The target is a tetrapyrrole biosynthesis uroporphyrinogen III synthase domain-containing protein from Erysiphaceae.

Target sequence: MSNEIPIIFLKSENTTDDRFQKQFSVIKNGLKFDPCFVPVIEHNFKEAELDLFRKILHKRRIGKEIGSKYGGLIFTSQRAVEAFASLVLEGIENGSGDYHDWPYLQDVPIYSVGPATTRALKAIPLDHALNVRGSESGNGEALASFILSDYSDWYRDWDFKCPLIFVGGERRSDSISKKLMNPNLGLNCIPVVELDVYTTSVIPTFRNNFIKRLNSKMASDIIWVAIFSPSVGEAMIHSLDLLDSRTGRAKPNPPHTNRRIFFAAIGPTTRDFLQKQFGFVVDVCAKKPTAESLEEGIMDYLMNEY

Starting minibinder sequence: MTEDEAEELAERVLRRHAPEYPPDLELSADVFKLPGSDDSLMFYFYDDDDRLVGNVYFEGGRARLTLLDGSEFVEDVE

In silico complex, binder last:
Amino acid sequence: MSNEIPIIFLKSENTTDDRFQKQFSVIKNGLKFDPCFVPVIEHNFKEAELDLFRKILHKRRIGKEIGSKYGGLIFTSQRAVEAFASLVLEGIENGSGDYHDWPYLQDVPIYSVGPATTRALKAIPLDHALNVRGSESGNGEALASFILSDYSDWYRDWDFKCPLIFVGGERRSDSISKKLMNPNLGLNCIPVVELDVYTTSVIPTFRNNFIKRLNSKMASDIIWVAIFSPSVGEAMIHSLDLLDSRTGRAKPNPPHTNRRIFFAAIGPTTRDFLQKQFGFVVDVCAKKPTAESLEEGIMDYLMNEY
Amino acid sequence: MTEDEAEELAERVLRRHAPEYPPDLELSADVFKLPGSDDSLMFYFYDDDDRLVGNVYFEGGRARLTLLDGSEFVEDVE
């Protein structure tokens, strides 16, 4: 059990190919990390919104036919695609062969922000492939620009821009809806209906799980904690009771000669949020949001500051 | 003007120009408020089978109705 340095990644481990697990399992300069993961964020499906989406699909409210209520779908998260896929699979099982055209989306565009969302959509076992479009966009603003041109071309014979359904979570960016419904477009606006099919929250047991993992590493002289987003950082701060209850700001840091737990942020957004919101200063901020850059920052700290 | 008041006005504009939808046929509406403008509202009207009937777009003190067949009518609003 050797000279391994525990590092706790406050994220879920990618089950097939986690870049952080791989990167931190390799010995470098005589040091080996002991990577482990504590999930922080959970996503829970919203039954009422799923019931609404189910009814929309079964009643054929999405279509290219004149008079259809909706003209297509937008996806920017794998979790939203999972919700959609669950409803599609449910309909296949209940259809007993009568659902040859189910989910009745053969003639409409399905917009996808990137490769992971696109792969999830294409994995749905359908007789007729979905018309998945926009997957080279990479972000919501670029996808919205693509939609403005693509949707107009798709429905060029119509006098209406039928609403698109944006399937997502409660905490989505409004950049797509804002761009599609920009008032400068006038009658060329594309109305967007948002279905919030999941919530995002801190796992109720996160504090206990995190403390338990920290305690399991008490044999080591130092422990690193890696923070991947502002909300994760907030949950971490509260779990470790790092705030002065009177001020709501971080307690003064003890000298590093008295510290066992060190903190690394994945990037400036997380670092700056923690500083501005709580006065909490991380020990390391990765220069790029990659496992390689995070390890480099920690290694530099260990060699120069510790 | 409130959204409820705007919806009532939009419905009246639609029924005035679409005699196939007399007041005893129920219509439902979805409203889309355009960001950055308090006066720009777009109403989409549907029959009881959720089939699109038309839309009414409010902008600059005017209401523009577009029916499913592409017919357009413009009215000033008070």

Every structure and binding change here is predicted by a computational model rather than measured.

With F32Y and T66D introduced into the binder for the first trial, predicted affinity falls sharply. In the starting design, F32 sits on the first strand against the target's hydrophobic P163, M181, P191 and V193, while T66 touches target F160. The mutant cannot be placed reliably on the target. Adding a hydroxyl and a charge beside greasy surfaces is plausibly costly, but either mutation could be responsible.

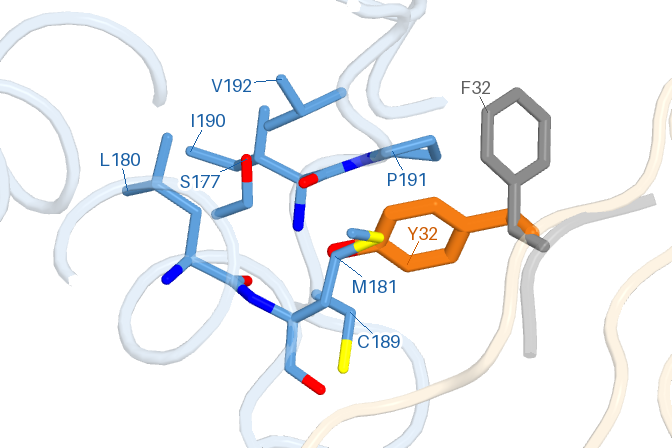
F32Y overlaid on the starting pose, with the old side chain gray, the new one orange and target residues, including M181 and P191, blue. These views use one predicted model apiece and draw its polar contacts as dashes; a bond that most other predictions lack is treated as absent in the text.

The next trial pairs F32E with G54Y, and honestly, the modelled mutant looks like a big step backward. Again, no dependable binding arrangement emerges. Glutamate would bring a charge into the hydrophobic patch, and tyrosine may not fit on the third strand, where glycine only grazes target F160.

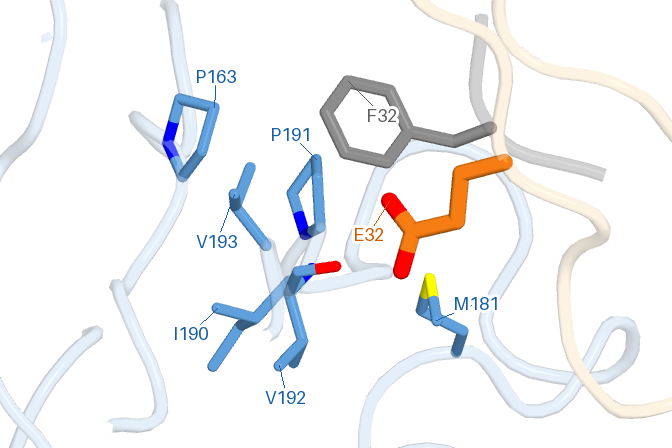
F32E overlaid on the starting pose, near target P163, M181, P191 and V193.

The loop mutations D50E and L52S leave the binder's predicted hold on the target tighter. The longer E50 keeps the salt bridges to target R61 and K69. S52 retains the backbone hydrogen bond to target G67 and adds a hydrogen bond to the backbone of target S68, so a small polar residue may suit this spot. Binder M42 and Y44 also pick up packing against target P191 and F160, respectively. Both mutations carry forward into the parent, the design on which subsequent trials build.

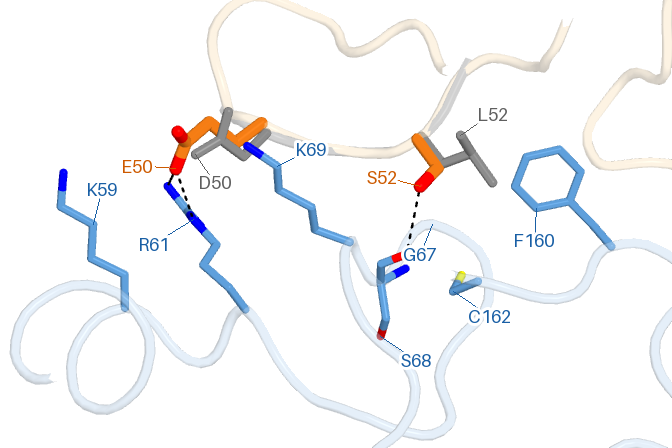
D50E and L52S beside target R61, G67, S68 and K69.

As a variant of the parent, F32Y with E50D is predicted to be a weaker binder. Tyrosine keeps most of the phenylalanine's contacts but loses target V192. The shorter aspartate still pairs with target K69 but gives up the salt bridge to target R61. Either loss could matter.

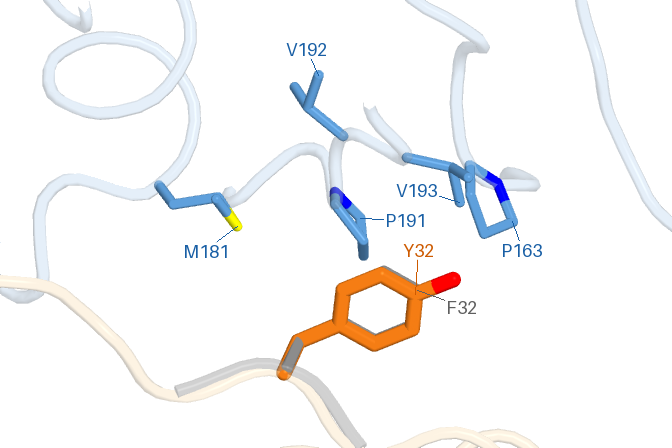
F32Y among target P163, M181, P191, V192 and V193.

With M42L and R64Q introduced, computed affinity holds steady, and the parent stays. On the second strand, leucine only brushes target P191, where methionine packed. On the fourth, glutamine rests against target L187 as arginine did, suggesting that this contact does not need a positive charge.

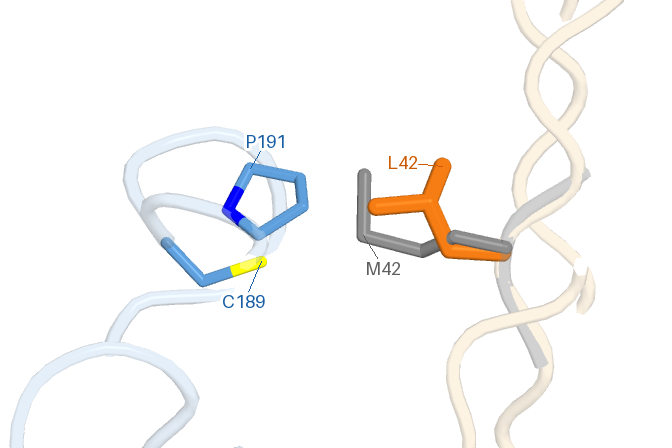
M42L next to target C189 and P191.

The D39N and N55R mutant looks like an improvement in the model. Binder position 39, in a loop, makes no lasting contact either way. On the third strand, R55 keeps the asparagine's packing against target F160 and also hydrogen bonds to the backbone of target L187. That reach is the likelier explanation, though it is not tested alone. Elsewhere, binder T66 gains contact with target D159 and F160, while S52 loses its bond to target S68. Both mutations join the parent.

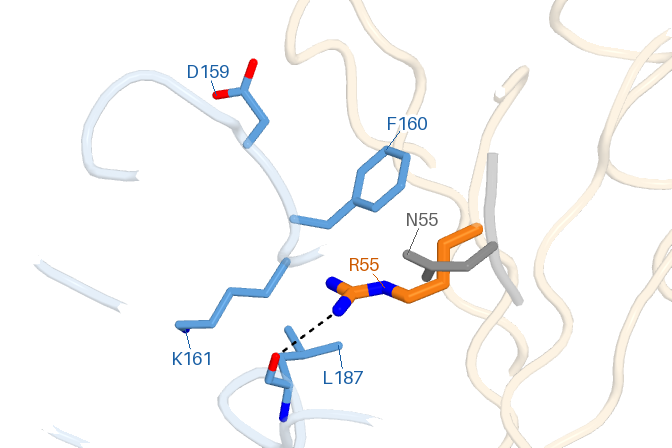
N55R with target D159, F160, K161 and L187.

R64E and L68F leave the predicted hold looser than the parent's. E64 still touches target L187, and the loop phenylalanine extends the leucine's contacts with target I66 and F160 to E65, G67 and W158. However, binder E50 loses its packing and salt bridge with target R61. More contact at one site may come at another's expense.

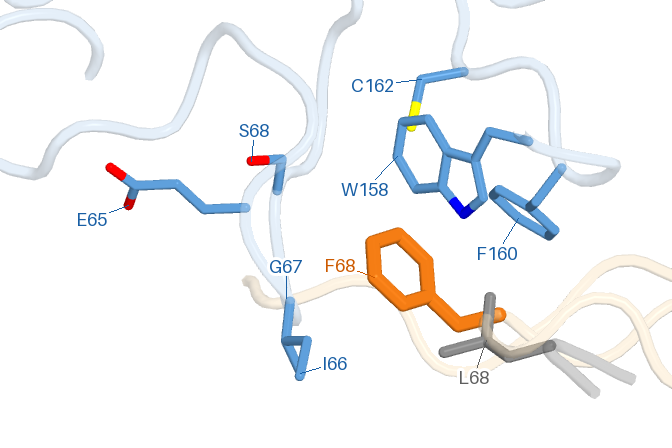
L68F near target E65, I66, G67, W158 and F160.

As a variant of the parent, Y57H with L68Y is expected to bind more weakly. Y57 lies on the third strand against target G186 and L187, and the smaller histidine keeps no stable contact. Y68 retains target I66 but loses F160, and binder R55 loses its hydrogen bond to target L187. The interface appears to thin at both sites.

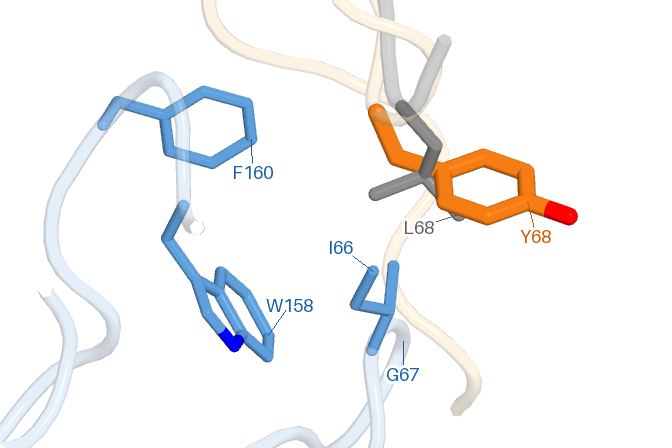
L68Y beside target I66, G67, W158 and F160.

With E50W and S52V introduced, predicted affinity falls. Tryptophan lies against target I56, R61 and K69, but cannot form the glutamate's salt bridges. Valine preserves the backbone bond to target G67 and adds contact with target F160. The extra packing apparently does not repay the lost charge pairing.

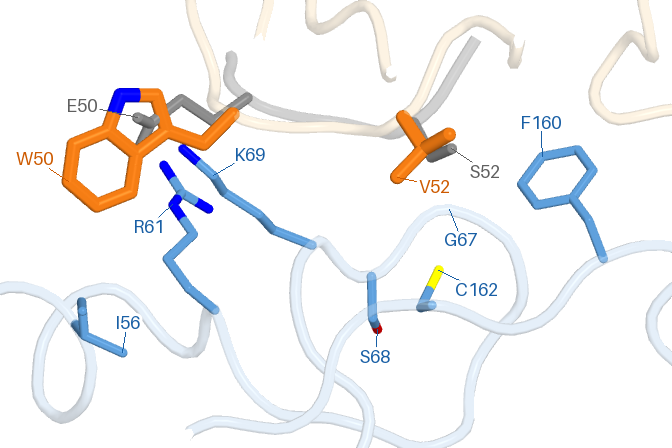
E50W and S52V with target I56, R61, G67, K69 and F160.

Next come D30Q and E72K, and honestly, the computed result looks like an improvement. On the first strand, D30 only skims target K69, and glutamine stays peripheral, brushing target Y70 and V193 as well. On the fifth, E72 had no steady partner, whereas lysine forms a salt bridge with target D159. That charge match is the more obvious explanation, though Q30 may contribute. Both mutations are carried forward.

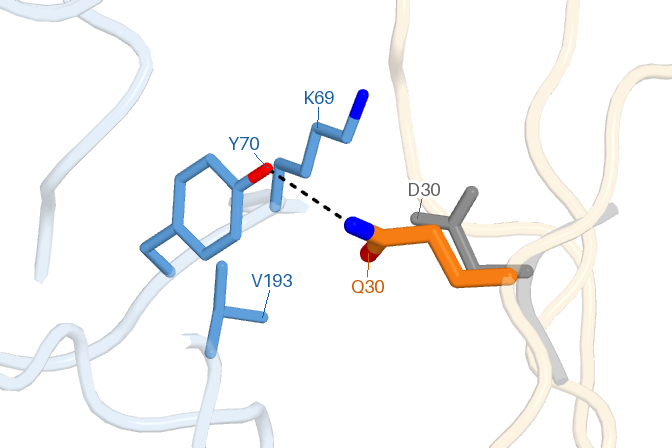
D30Q near target K69, Y70 and V193.

E50D and G70Y leave the modelled grip looser than the parent's. Aspartate trades the salt bridge with target R61 for one with K59, while keeping K69. On the fifth strand, tyrosine packs against target D159, which glycine hardly reached. Binder R51 ends up near the like-charged target R61, but binder D49 gains a salt bridge there, so the contacts do not clearly explain the decline.

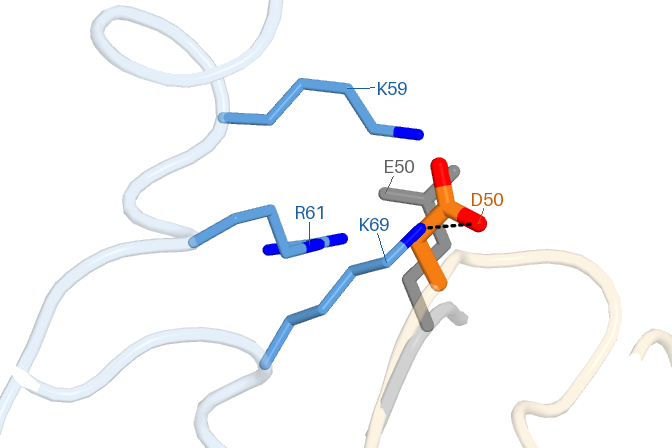
E50D alongside target K59, R61 and K69.

As a variant of the parent, P35A with M42Y is a weaker binder in the prediction. Alanine keeps the proline's contact with target K178 and swaps packing against target M181 for a backbone hydrogen bond. Tyrosine hydrogen bonds to the backbone of target G186 and L187, in a region methionine only grazed. These gains do not account for the result; losing proline's stiffening of the loop might.

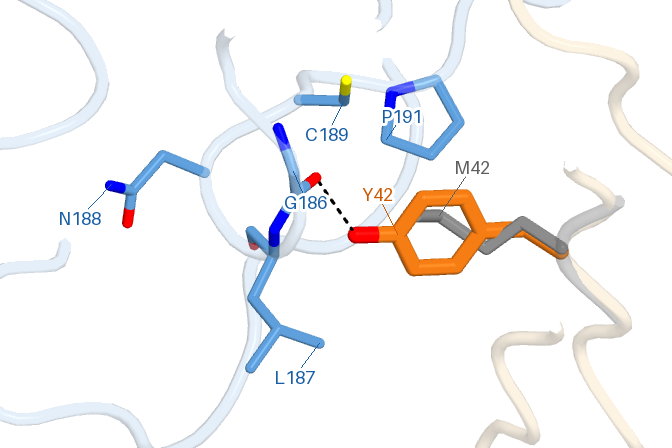
M42Y beside target G186, L187, C189 and P191.

With F58I and L68I introduced, expected affinity is about unchanged, and neither is kept. Binder position 58, on the third strand, has no regular target contact before or after. I68 preserves the leucine's contacts with target I66, G67 and F160 and adds W158, so a similarly sized aliphatic side chain seems acceptable.

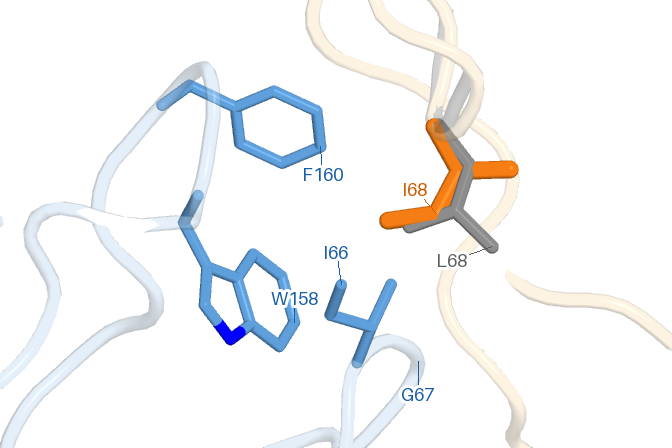
L68I among target I66, G67, W158 and F160.

The F32V and R51Y mutant looks like a large step backward in predicted binding. Valine reaches only P191 of the target patch that phenylalanine covered. In the binder's loop, tyrosine loses the arginine's hydrogen bond to the backbone of target I66 and scarcely meets target G67. Both losses plausibly contribute.

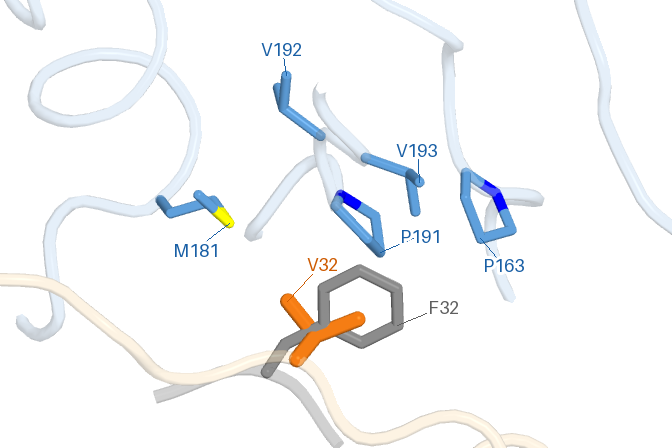
F32V with target P163, M181, P191, V192 and V193.

R55Q and Y57G leave the computed hold far looser than the parent's. Glutamine still touches target F160 but lacks the hydrogen bond to target L187, and glycine has no side chain to replace the ring against target G186 and L187. The third strand probably loses its purchase on this target loop, and the salt bridge from binder K72 to target D159 disappears too.

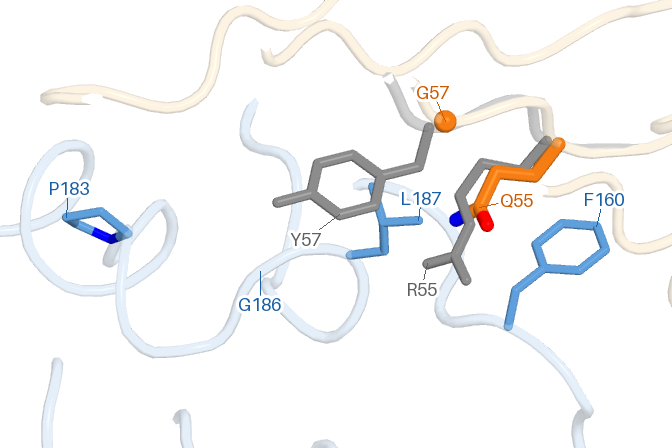
R55Q and Y57G near target F160, P183, G186 and L187.

As a variant of the parent, F32L with L68A is predicted to bind much more weakly. L32 keeps target M181 and P191 but misses P163, V192 and V193. A68 hardly reaches target I66 and F160, where leucine packed. Both replacements are hydrophobic, which suggests that size and shape matter as well.

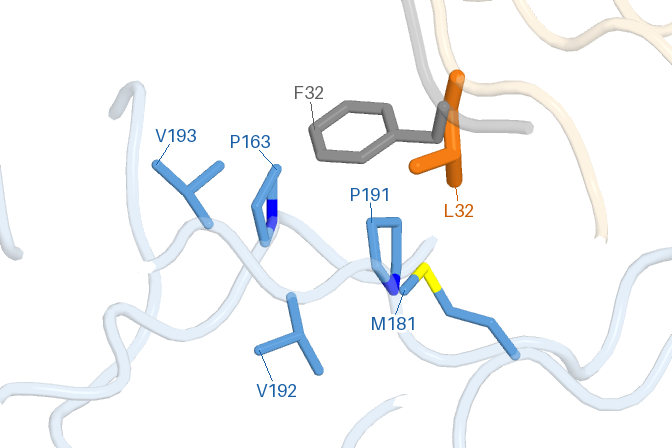
F32L, from the pairing with L68A, beside target P163, M181, P191 and V193.

With F32L and R64Y introduced, predicted affinity drops steeply. This time L32 contacts only target P191, while Y64 keeps the arginine's packing against target L187. Neither mutation is isolated, but the recurring loss of coverage points toward binder position 32.

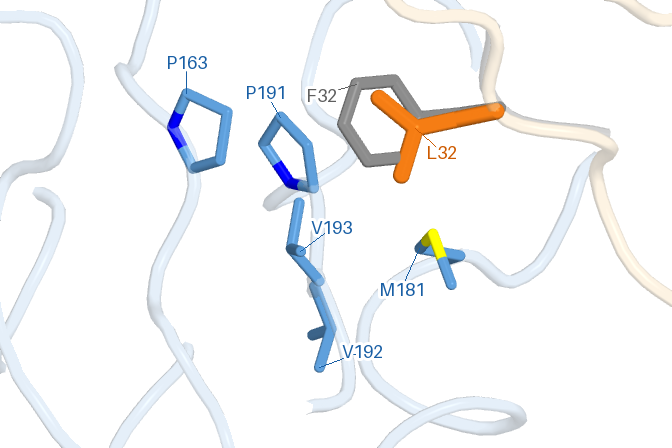
F32L, from the pairing with R64Y, beside target P163, M181, P191 and V193.

The best design overall combines D30Q, D39N, D50E, L52S, N55R and E72K. It is predicted to bind far better than the starting design, with a confidently modelled interface.

Final sequence: MTEDEAEELAERVLRRHAPEYPPDLELSAQVFKLPGSDNSLMFYFYDDDERSVGRVYFEGGRARLTLLDGSKFVEDVE

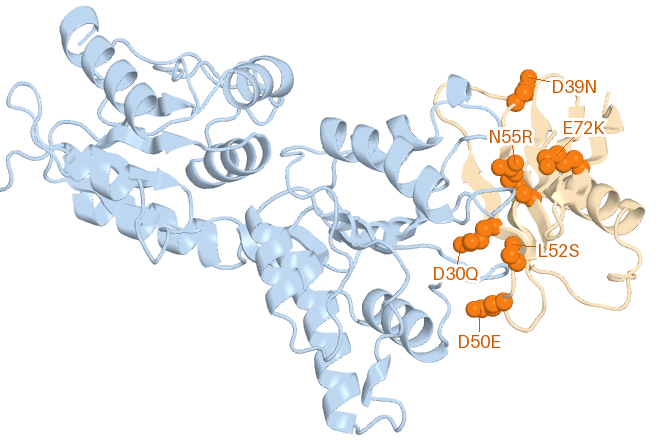
The final complex, with the target pale blue, the binder pale orange and side chains that differ from the start as orange spheres.

Against this target, the predictions favor phenylalanine at binder position 32, covering the target's P163, M181 and P191 to V193. Every variant that replaces it fares worse, although each carries a second mutation. They also favor tyrosine at binder position 57 against target G186 and L187, and leucine or isoleucine at position 68 against target I66 and F160. Binder L34 and Y44 add packing but are never varied.

Around these hydrophobic contacts, the predictions favor long polar side chains: glutamate at binder position 50 for target R61 and K69, arginine at 55 for the backbone of target L187, and lysine at 72 for target D159. Binder R51 and S52 hold the target backbone at I66 and G67. The changes to avoid, as far as paired mutations can show, are shrinking binder residues 32, 57 or 68, putting an aromatic ring at 68, and shortening or neutralizing E50. Extra contacts from a bulkier side chain do not by themselves signal better predicted binding.